Substitutions in a nanobody against a hemerythrin-domain protein

The starting design was a nanobody modelled with all three of its CDR loops against a helical face of the target, a hemerythrin HHE cation binding domain-containing protein from Rhodanobacteraceae. Every structure and binding effect described here was computed, and none was measured.

Target sequence: MSETIFEALRESHATQRSLVRKLQRSEPGPHRVELFTALRIELAAHEAAEERYLYVPMLMDDRGLHSSRDALADHHKMDDLIEEMQTRNHAGRSWTANLAKLSEELHDHLREEEKIFFQLAGKILTAPQKTGLAKKYRKDFAAHEKRLRAE

Starting nanobody: QVQLQESGGGTVQPGGSLKLSCSAAPEKYIRLFSMGWFRQAPGQEREFVAGIGLILGVTYYADSVKGRFTISRDNAMNAVYLQMNSVKAEDTAVYYCAAARELLPEFRPEDMDYWGQGTQVTVSS

Folding the sequences together gives this model.
């Protein structure tokens, strides 16, 4: 069976959860900087490709409008936290507090998305759309990831 | 639990090429692991050959193989590869795939969480 957009997105969700968990137990230093870099790139590539190849199609259907707007707002909130966390040493009480906020926002967003939004999208999207969007998501994700690593 | 399975070992002439593969089961996302190749010749300690870090995929090589061997990861195939080029007699060994759940500053045998059974590579004329 061909991969659906939901399977492709769940792979990135697993990556995000793993990185946040590792960050929460990390000590300041190069290791933490590398973990945070990995999370920042993963989130940016995931959000860009997900917005284009899941949220946009869902915004075109009245049934998907409210959930799509809420999901976009969650992305903006996490982006703001990530931006605040781009410090030289990734350390201190403020950084740690922002990591805790990001972790909470991320886990809540992913859980609600997988439990609610994906189920709604499964009813709205056709089978050809689910597999076609997966291919587009994967290509777009890879292009974003490559660009961000080069920066 | 993760079970690592190596394949692609065999006999190769000096100067030749060989590609080793490592698959992980039932792990769904091999990119979540730091992956390494190690080797052990008879009477020697297991030594690091090449590694690839989790997620970002930063690669590392032992000095003895730099420029000749390439480690790579294919997330779609859920596999890690070791491309061995310009092989020498000293590359003869059992090659092991290994995985760790953490991002590693060094690829030491004691830091690896899972090991494959090994595959023999023999460089001979």
């Amino acid at each position: 069976m061909s991969e659906t957009i939901f399977e492709a997105l769940r792979e990135s969700h697993a990556t995000q959860r793993s990185l946040v968990r590792k960050l929460q137990r990390s000590e300041p230093g190069p290791h933490r900087v590398e973990l945070f870099t990995a999370l920042r790139i993963e989130l940016a590539a995931h959000e860009a490709a997900e917005e284009r190849y899941l949220y946009v199609p869902m915004l075109m259907d009245d049934r998907g409008l409210h959930s799509s707007r809420d999901a976009l707002a969650d992305h903006h909130k996490m982006d703001d936290l990530i931006e605040e966390m781009q410090t030289r040493n990734h350390a201190g009480r403020s950084w740690t507090a922002n990591l805790a906020k990001l972790s909470e926002e991320l886990h809540d967003h992913l859980r609600e998305e997988e439990k609610i939004f994906f189920q709604l999208a499964g009813k709205i999207l056709t089978a050809p759309q689910k597999t076609g969007l997966a291919k587009k998501y994967r290509k777009d994700f890879a292009a974003h990831e490559k660009r961000l690593r080069a920066e | 639990q993760v079970q690592l399975q190596e394949s692609g070992g065999g006999t190769v002439q000096p100067g030749g090429s060989l590609k080793l593969s490592c698959s992980a089961a039932p792990e769904k996302y091999i990119r979540l692991f730091s992956m390494g190749w190690f080797r052990q010749a008879p009477g020697q300690e297991r030594e690091f050959v090449a590694g690839i870090g989790l997620i970002l995929g930063v690669t590392y090589y032992a000095d003895s193989v730099k420029g000749r061997f390439t480690i790579s990861r294919d997330n779609a195939m859920n596999a890690v590869y070791l491309q061995m080029n310009s092989v020498k007699a000293e590359d003869t060994a059992v090659y092991y795939c290994a995985a760790a759940r953490e991002l590693l500053p060094e690829f030491r045998p004691e830091d690896m969480d899972y090991w494959g059974q090994g595959t023999q590579v023999t460089v001979s004329s």

Residues are numbered straight along each chain, without an antibody numbering scheme. In CDR1, Tyr29 lay against the target's Glu11 and Ala14, and Leu32 against its Thr15. Their neighbour Arg31 hydrogen-bonded to that threonine and formed salt bridges with the target's Glu42 and Glu145. In CDR2, Ile55 touched the target's Thr15 and Leu19, Leu56 touched its Ala38 and Arg149, and both made backbone hydrogen bonds with Arg149. In CDR3, Arg101 had a backbone hydrogen bond with the target's Lys22, Glu102 paired with its Arg25, and Leu103 nestled against its His31, Glu34 and Leu35.

Each trial altered the nanobody and was compared with the baseline, the best design up to that point.

1. The first trial was p.Phe33Tyr/p.Pro105Asp, in CDR1 and CDR3. Neither original residue had a lasting contact with the target. Think of this pair as a predicted upgrade to binding, which became the baseline. Tyr33 still made no steady contact, but Asp105 hydrogen-bonded to the target's His31 and rested against it. The binder's Leu54 also reached the target's Lys22, and Leu56 its Thr37. A carboxylate is a natural partner for histidine, though the two substitutions were never tested apart.

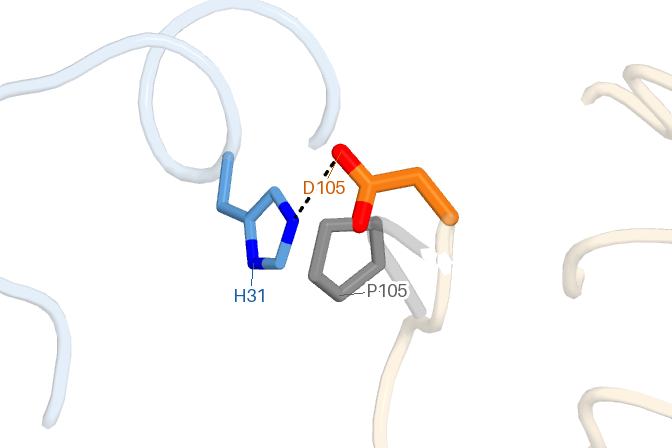
The site of p.Pro105Asp beside the target's His31, with the old side chain in gray, the new one in orange and target residues in blue. These views use one predicted model apiece and draw its polar contacts as dashes; a bond that most other predictions lack is treated as absent in the text.

2. The substitution p.Phe107Tyr added a hydroxyl to a CDR3 ring that had no steady target contact. With it present, the binder's predicted hold loosened sharply. No reliable placement on the target emerged. The contacts do not explain this, although the phenylalanine may have supported the loop from within.

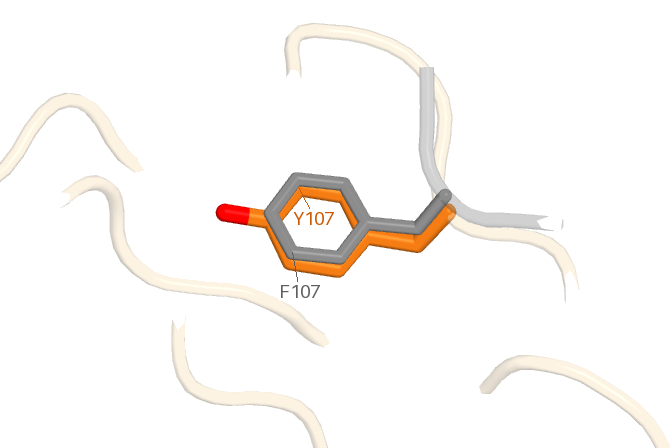
A close view of p.Phe107Tyr, with no target residue near enough to draw.

3. Next came p.Leu32Arg/p.Ile55Val. Leu32 had leaned on the target's Ala14 and Thr15, while Ile55 had touched its Thr15, Leu19 and Ala38 and bonded to Arg149 through the backbone. Under these substitutions, computed affinity moved far downward. The model could not place the binder with confidence. A long, charged arginine and a shorter valine could each have spoiled the nonpolar fit around Thr15.

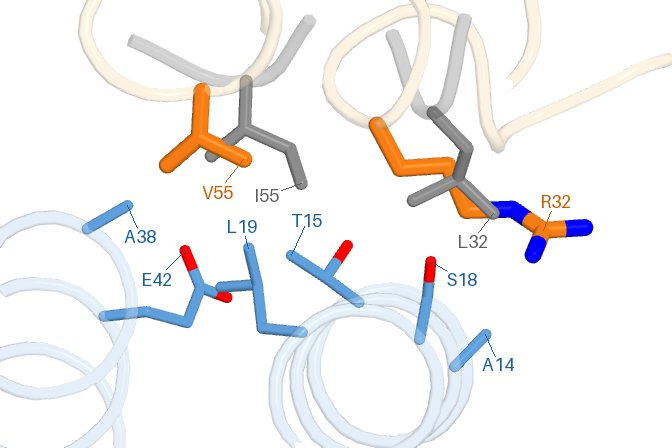
The sites of p.Leu32Arg/p.Ile55Val among the target's Ala14, Thr15, Leu19 and Ala38.

4. With p.Leu32Gly, the side chain lying on the target's Ala14 and Thr15 was removed altogether. Were the baseline to take this on, the expected result would be a large loss of binding. The complex had no dependable arrangement. As this was a lone substitution, it suggested that the leucine mattered, either by covering the helix or by shaping CDR1.

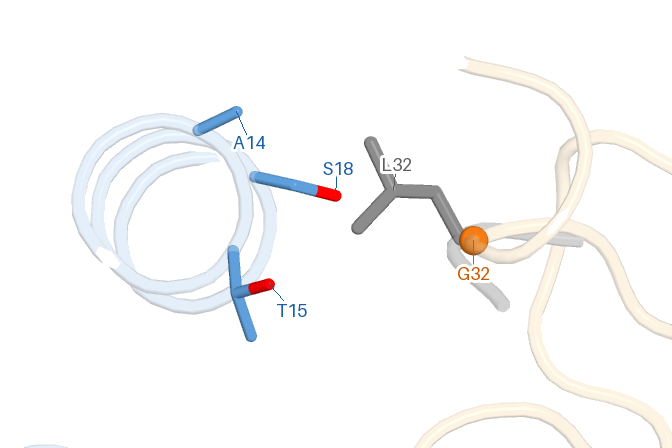
An overlay of p.Leu32Gly near the target's Ala14, Thr15 and Ser18.

5. The pair p.Leu56Asp/p.Glu102Asn replaced a leucine that touched the target's Thr37, Ala38 and Arg149, with a backbone bond to the last, and a glutamate paired with its Arg25. Evaluating the variant suggested much poorer predicted binding. The nanobody sat differently, with Asp56 making no steady contact and Asn102 against the target's Leu65. Giving up both a greasy contact and a salt bridge probably left too little to hold the original position.

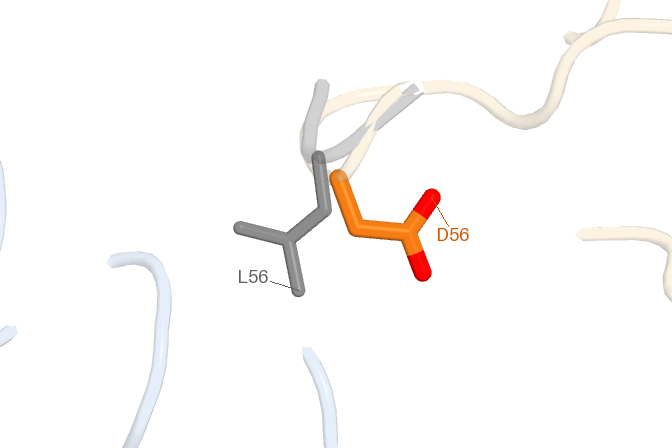
An overlay of p.Leu56Asp, with no target residue within drawing range.

6. In p.Leu32Thr, a small, branched, polar residue replaced the leucine beside the target's Ala14 and Thr15. According to the structural model, this greatly decreased binding. No convincing pose was found. Threonine has less reach and less nonpolar surface than leucine, and apparently could not stand in for it.

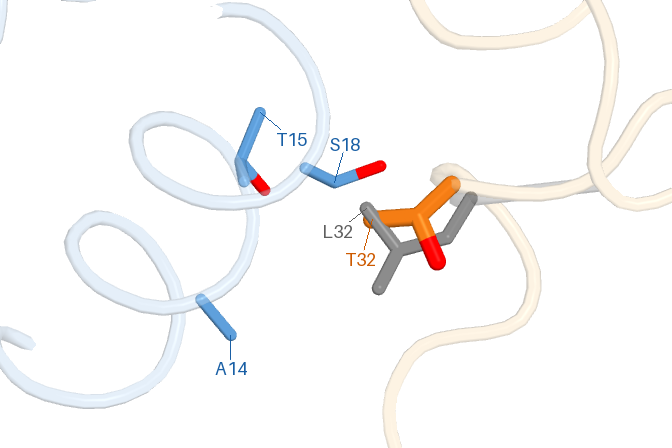
The site of p.Leu32Thr with the target's Ala14, Thr15 and Ser18.

7. Two asparagines arrived with p.Tyr29Asn/p.Leu103Asn. Tyr29 had covered the target's Glu11 and Ala14, and Leu103 its His31, Glu34 and Leu35. This amounted to a major predicted downgrade. The binder's position became uncertain. An amide is a poor match for the hydrocarbon of the target's Leu35, which made position 103 a plausible cause, but the effects could not be separated.

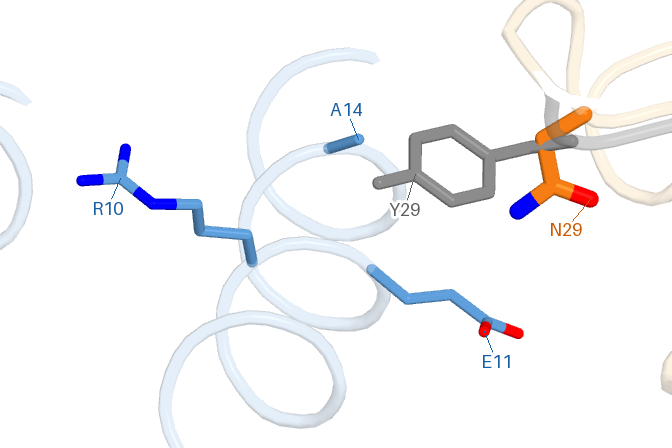
An overlay of p.Tyr29Asn beside the target's Arg10, Glu11 and Ala14.

8. The combination p.Leu32Thr/p.Arg101Glu changed the leucine on the target's Ala14 and Thr15 and reversed the charge of a residue with a backbone bond to its Lys22. With both in place, the modelled grip slackened considerably. This time there was a pose to inspect: Thr32 touched the target's Thr15 and Ser18, Glu101 only grazed Lys22, and the binder's Ile55 lost Thr15. An acid near lysine might seem attractive, but no salt bridge formed, and it did not make up for the threonine.

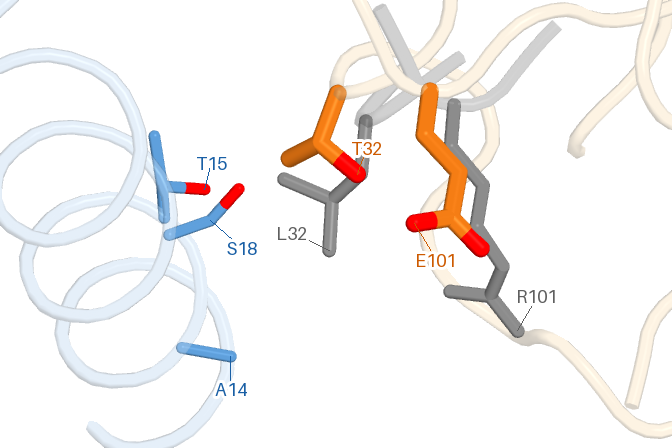
A view of p.Leu32Thr/p.Arg101Glu, with the target's Ala14, Thr15 and Ser18 drawn.

9. In p.Tyr29Glu/p.Val58Asn, the tyrosine on the target's Glu11 and Ala14 was exchanged along with a CDR2 valine that just brushed its Glu34. Under this pair, predicted affinity fell steeply. The model settled on no trustworthy complex. Placing a glutamate next to the target's Glu11 may have caused repulsion, while the part played by Asn58 remained unknown.

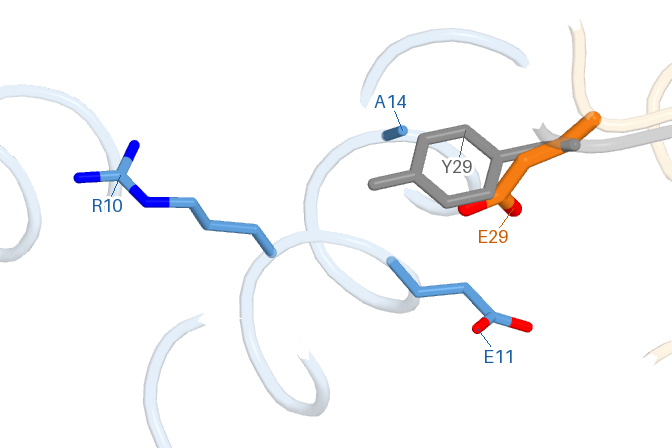
An overlay of p.Tyr29Glu next to the target's Arg10, Glu11 and Ala14.

10. Both leucines in p.Leu32Tyr/p.Leu103Lys had been in contact with the target, the first with Ala14 and Thr15 and the second with His31, Glu34 and Leu35. Adopting the pair would be expected to cost a great deal of binding. No pose was well supported. Tyrosine may have been too bulky, and any attraction between lysine and the target's Glu34 may not have repaid putting a charge against Leu35.

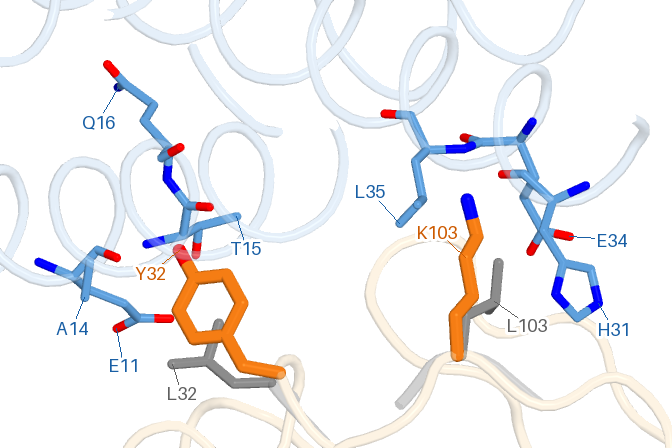
An overlay of p.Leu32Tyr/p.Leu103Lys with the target's Ala14, Thr15, His31, Glu34 and Leu35.

11. The substitution p.Glu106Lys reversed a CDR3 charge that had no regular partner on the target. The calculation pointed to better binding, and this variant became the baseline. Lys106 found no partner either, and the binder's Leu56 stopped packing against the target's Arg149, so the contacts do not account for the gain. A longer-range charge effect or a change within the loop was possible.

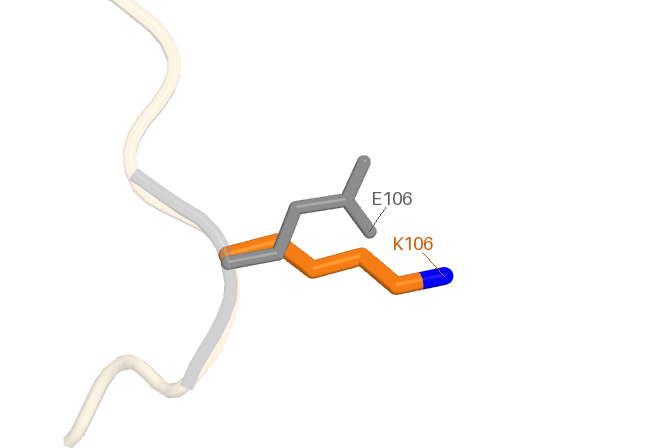
A close view of p.Glu106Lys, with no target residue close enough to appear.

12. Then came p.Leu56Asp/p.Asp105Arg. Leu56 had rested on the target's Thr37 and Ala38, with a backbone bond to its Arg149, and Asp105 had hydrogen-bonded to its His31. In the model, the pair reduced binding severely. The nanobody took another position, with Asp56 skimming the target's Val56 and Arg105 against its Met60. Both variants carrying Asp56 had now been displaced, hinting that the Thr37 and Ala38 surface disfavored an acid, though neither isolated it.

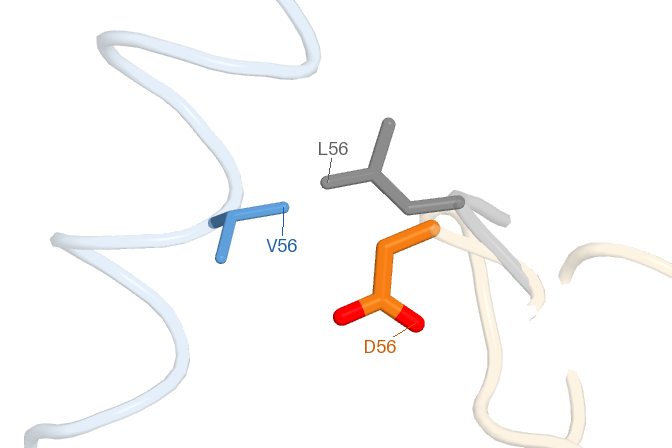
An overlay of p.Leu56Asp with the target's Val56.

13. With p.Leu54Arg, a positive charge replaced the CDR2 leucine that lay along the target's Lys22. Think of it as a steep downgrade in computed binding. The binder could no longer be docked with confidence. Leucine can lie against the hydrocarbon stem of a lysine, whereas arginine probably brought two like charges together.

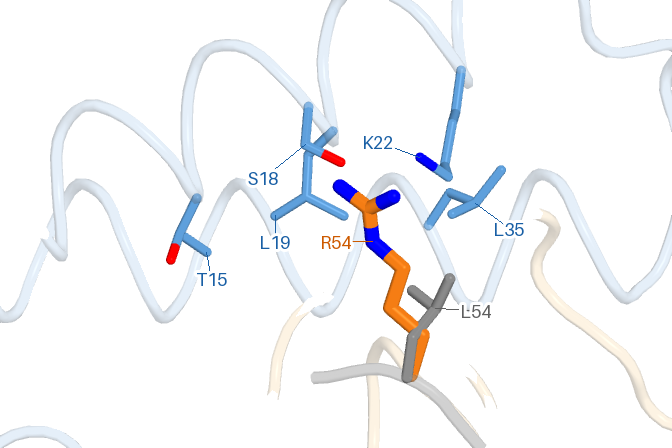
An overlay of p.Leu54Arg near the target's Leu19, Lys22 and Leu35.

14. The single substitution p.Tyr29Asp put a short acid where the ring had met the target's Glu11 and Ala14. Once it was present, the predicted hold became far weaker. No credible pose remained. Together with the earlier glutamate variant, this suggested that negative charge was unwelcome near the target's Glu11.

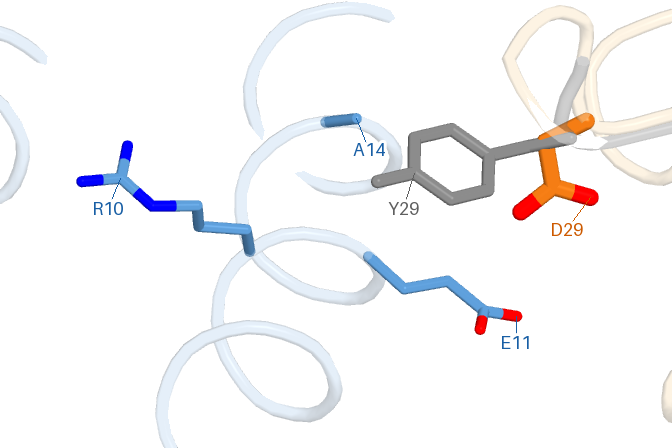
An overlay of p.Tyr29Asp by the target's Arg10, Glu11 and Ala14.

15. The conservative substitution p.Leu56Val shortened the residue that sat on the target's Thr37 and Ala38 and bonded through its backbone to Arg149. Modelled affinity dropped a long way. The placement of the binder was again unreliable. Being hydrophobic was evidently not enough here: valine has less reach, and its branch next to the backbone may have strained the CDR2 turn.

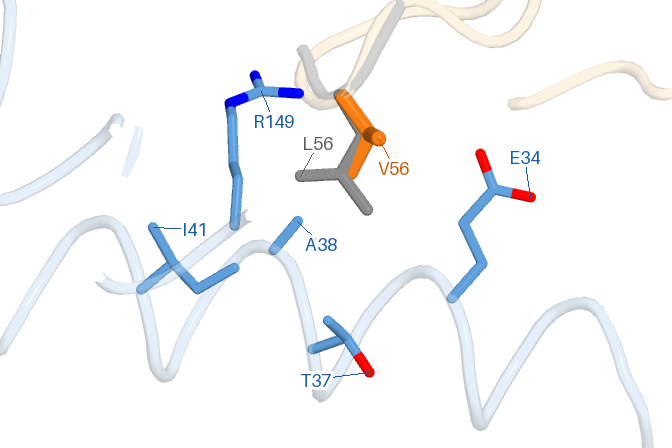
An overlay of p.Leu56Val among the target's Glu34, Thr37, Ala38, Ile41 and Arg149.

16. The pair p.Tyr60Thr/p.Asp105Gly trimmed a tyrosine that lightly touched the target's Glu34 and the aspartate bonded to its His31. Taking it on would bring a predicted loss of binding, clear but smaller than the earlier ones. Thr60 made no steady contact and Gly105 hardly reached His31, although the binder's Ile55 picked up the target's Ala38. The missing hydrogen bond was a likely cause, but the smaller residue at 60 may have contributed.

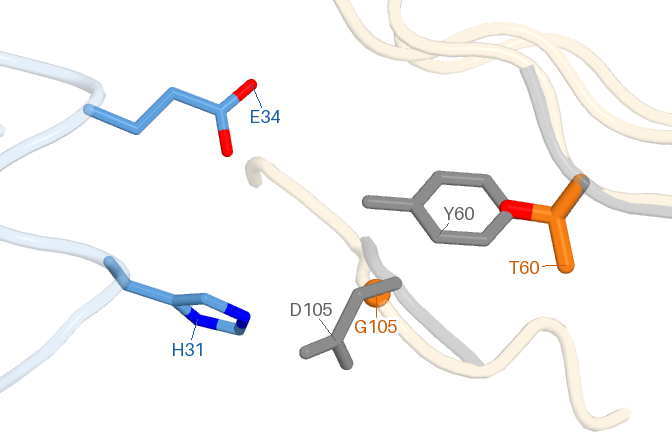
The sites of p.Tyr60Thr/p.Asp105Gly with the target's His31 and Glu34.

17. In p.Ile55Trp, a large ring system replaced the isoleucine that touched the target's Thr15 and Leu19 and had a backbone bond with its Arg149. The prediction indicated much poorer binding. The nanobody moved, and Trp55 hydrogen-bonded to the target's Glu51 while lying against that residue and Leu72. The indole was presumably too big for the original spot, and its new contacts did not compensate.

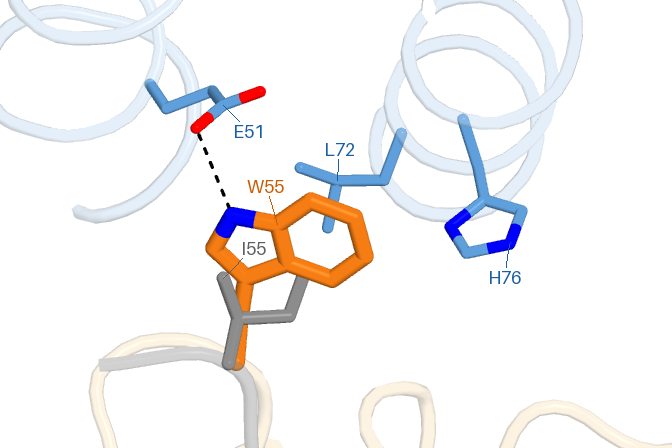
An overlay of p.Ile55Trp with the target's Glu51, Leu72 and His76.

18. The substitution p.Tyr29Gly removed the side chain that had lain on the target's Glu11 and Ala14. According to the structural model, this greatly increased binding, and it became the baseline. Gly29 scarcely touched Glu11, and the pose shifted. The binder's Arg31 now packed against the target's Phe141 and Glu145, and Leu32 gained a backbone bond with its Arg149. Meanwhile Leu32 and Ile55 left the target's Thr15, and Leu54 left its Lys22. Glycine's small size and flexibility may have let CDR1 settle in a way that tyrosine, asparagine and the acids did not allow.

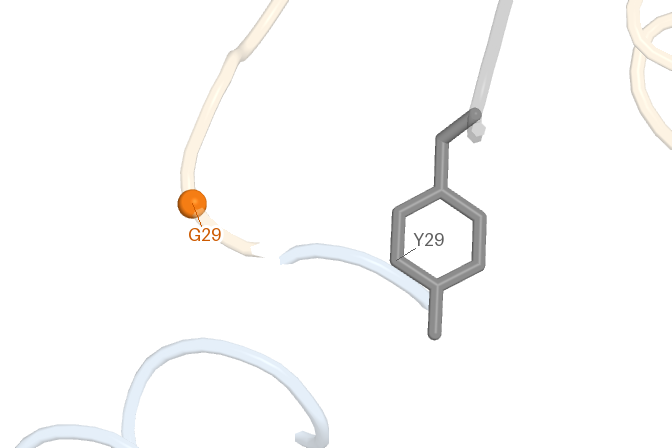
An overlay of p.Tyr29Gly, with no target residue near enough to show.

The best design overall came from trial 18 and carried p.Tyr29Gly/p.Phe33Tyr/p.Pro105Asp/p.Glu106Lys. It was predicted to bind far better than the start, with a confidently modelled interface.

Final nanobody: QVQLQESGGGTVQPGGSLKLSCSAAPEKGIRLYSMGWFRQAPGQEREFVAGIGLILGVTYYADSVKGRFTISRDNAMNAVYLQMNSVKAEDTAVYYCAAARELLDKFRPEDMDYWGQGTQVTVSS

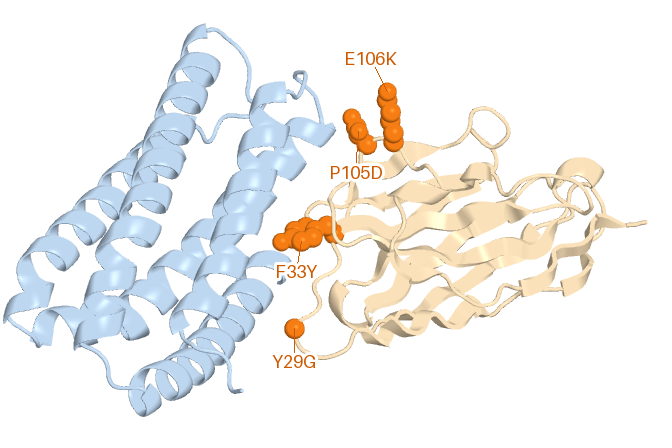
The whole final complex, with the target in pale blue, the binder in pale orange and the side chains that differ from the start as orange spheres.

In that complex, the target's Glu34 was a hub. It made hydrogen bonds with the backbone of the binder's Ile55, Leu56 and Gly57. Around it, Ile55 covered the target's Thr37, Ala38 and Arg149, Leu56 its Val33 and Thr37, Val58 its Pro30, and Leu103 its Leu35. The target's His31 took a hydrogen bond from the binder's Tyr60 and lay against Asp105. At the ends of the site, the binder's Arg31 kept its salt bridges with the target's Glu42 and Glu145, and Glu102 now paired with its Lys22.

For this target, the predictions favor medium-sized aliphatic side chains at binder positions 55, 56 and 103, with CDR2 backbone groups free to meet the target's Glu34. They favor arginine at 31 for the acidic patch, glutamate at 102 opposite the target's Lys22, and tyrosine at 60 and aspartate at 105 around its His31, though none of these four was tested alone. Glycine was preferred at 29 and lysine at 106, both with little or no direct contact, and leucine at 32 and 54. The predictions argue against acids at 29, arginine at 54, tryptophan at 55, valine or aspartate at 56, tyrosine at 107 and, less certainly, polar residues at 103. All of those were tried before the final shift in pose, so they may not apply equally to the new fit.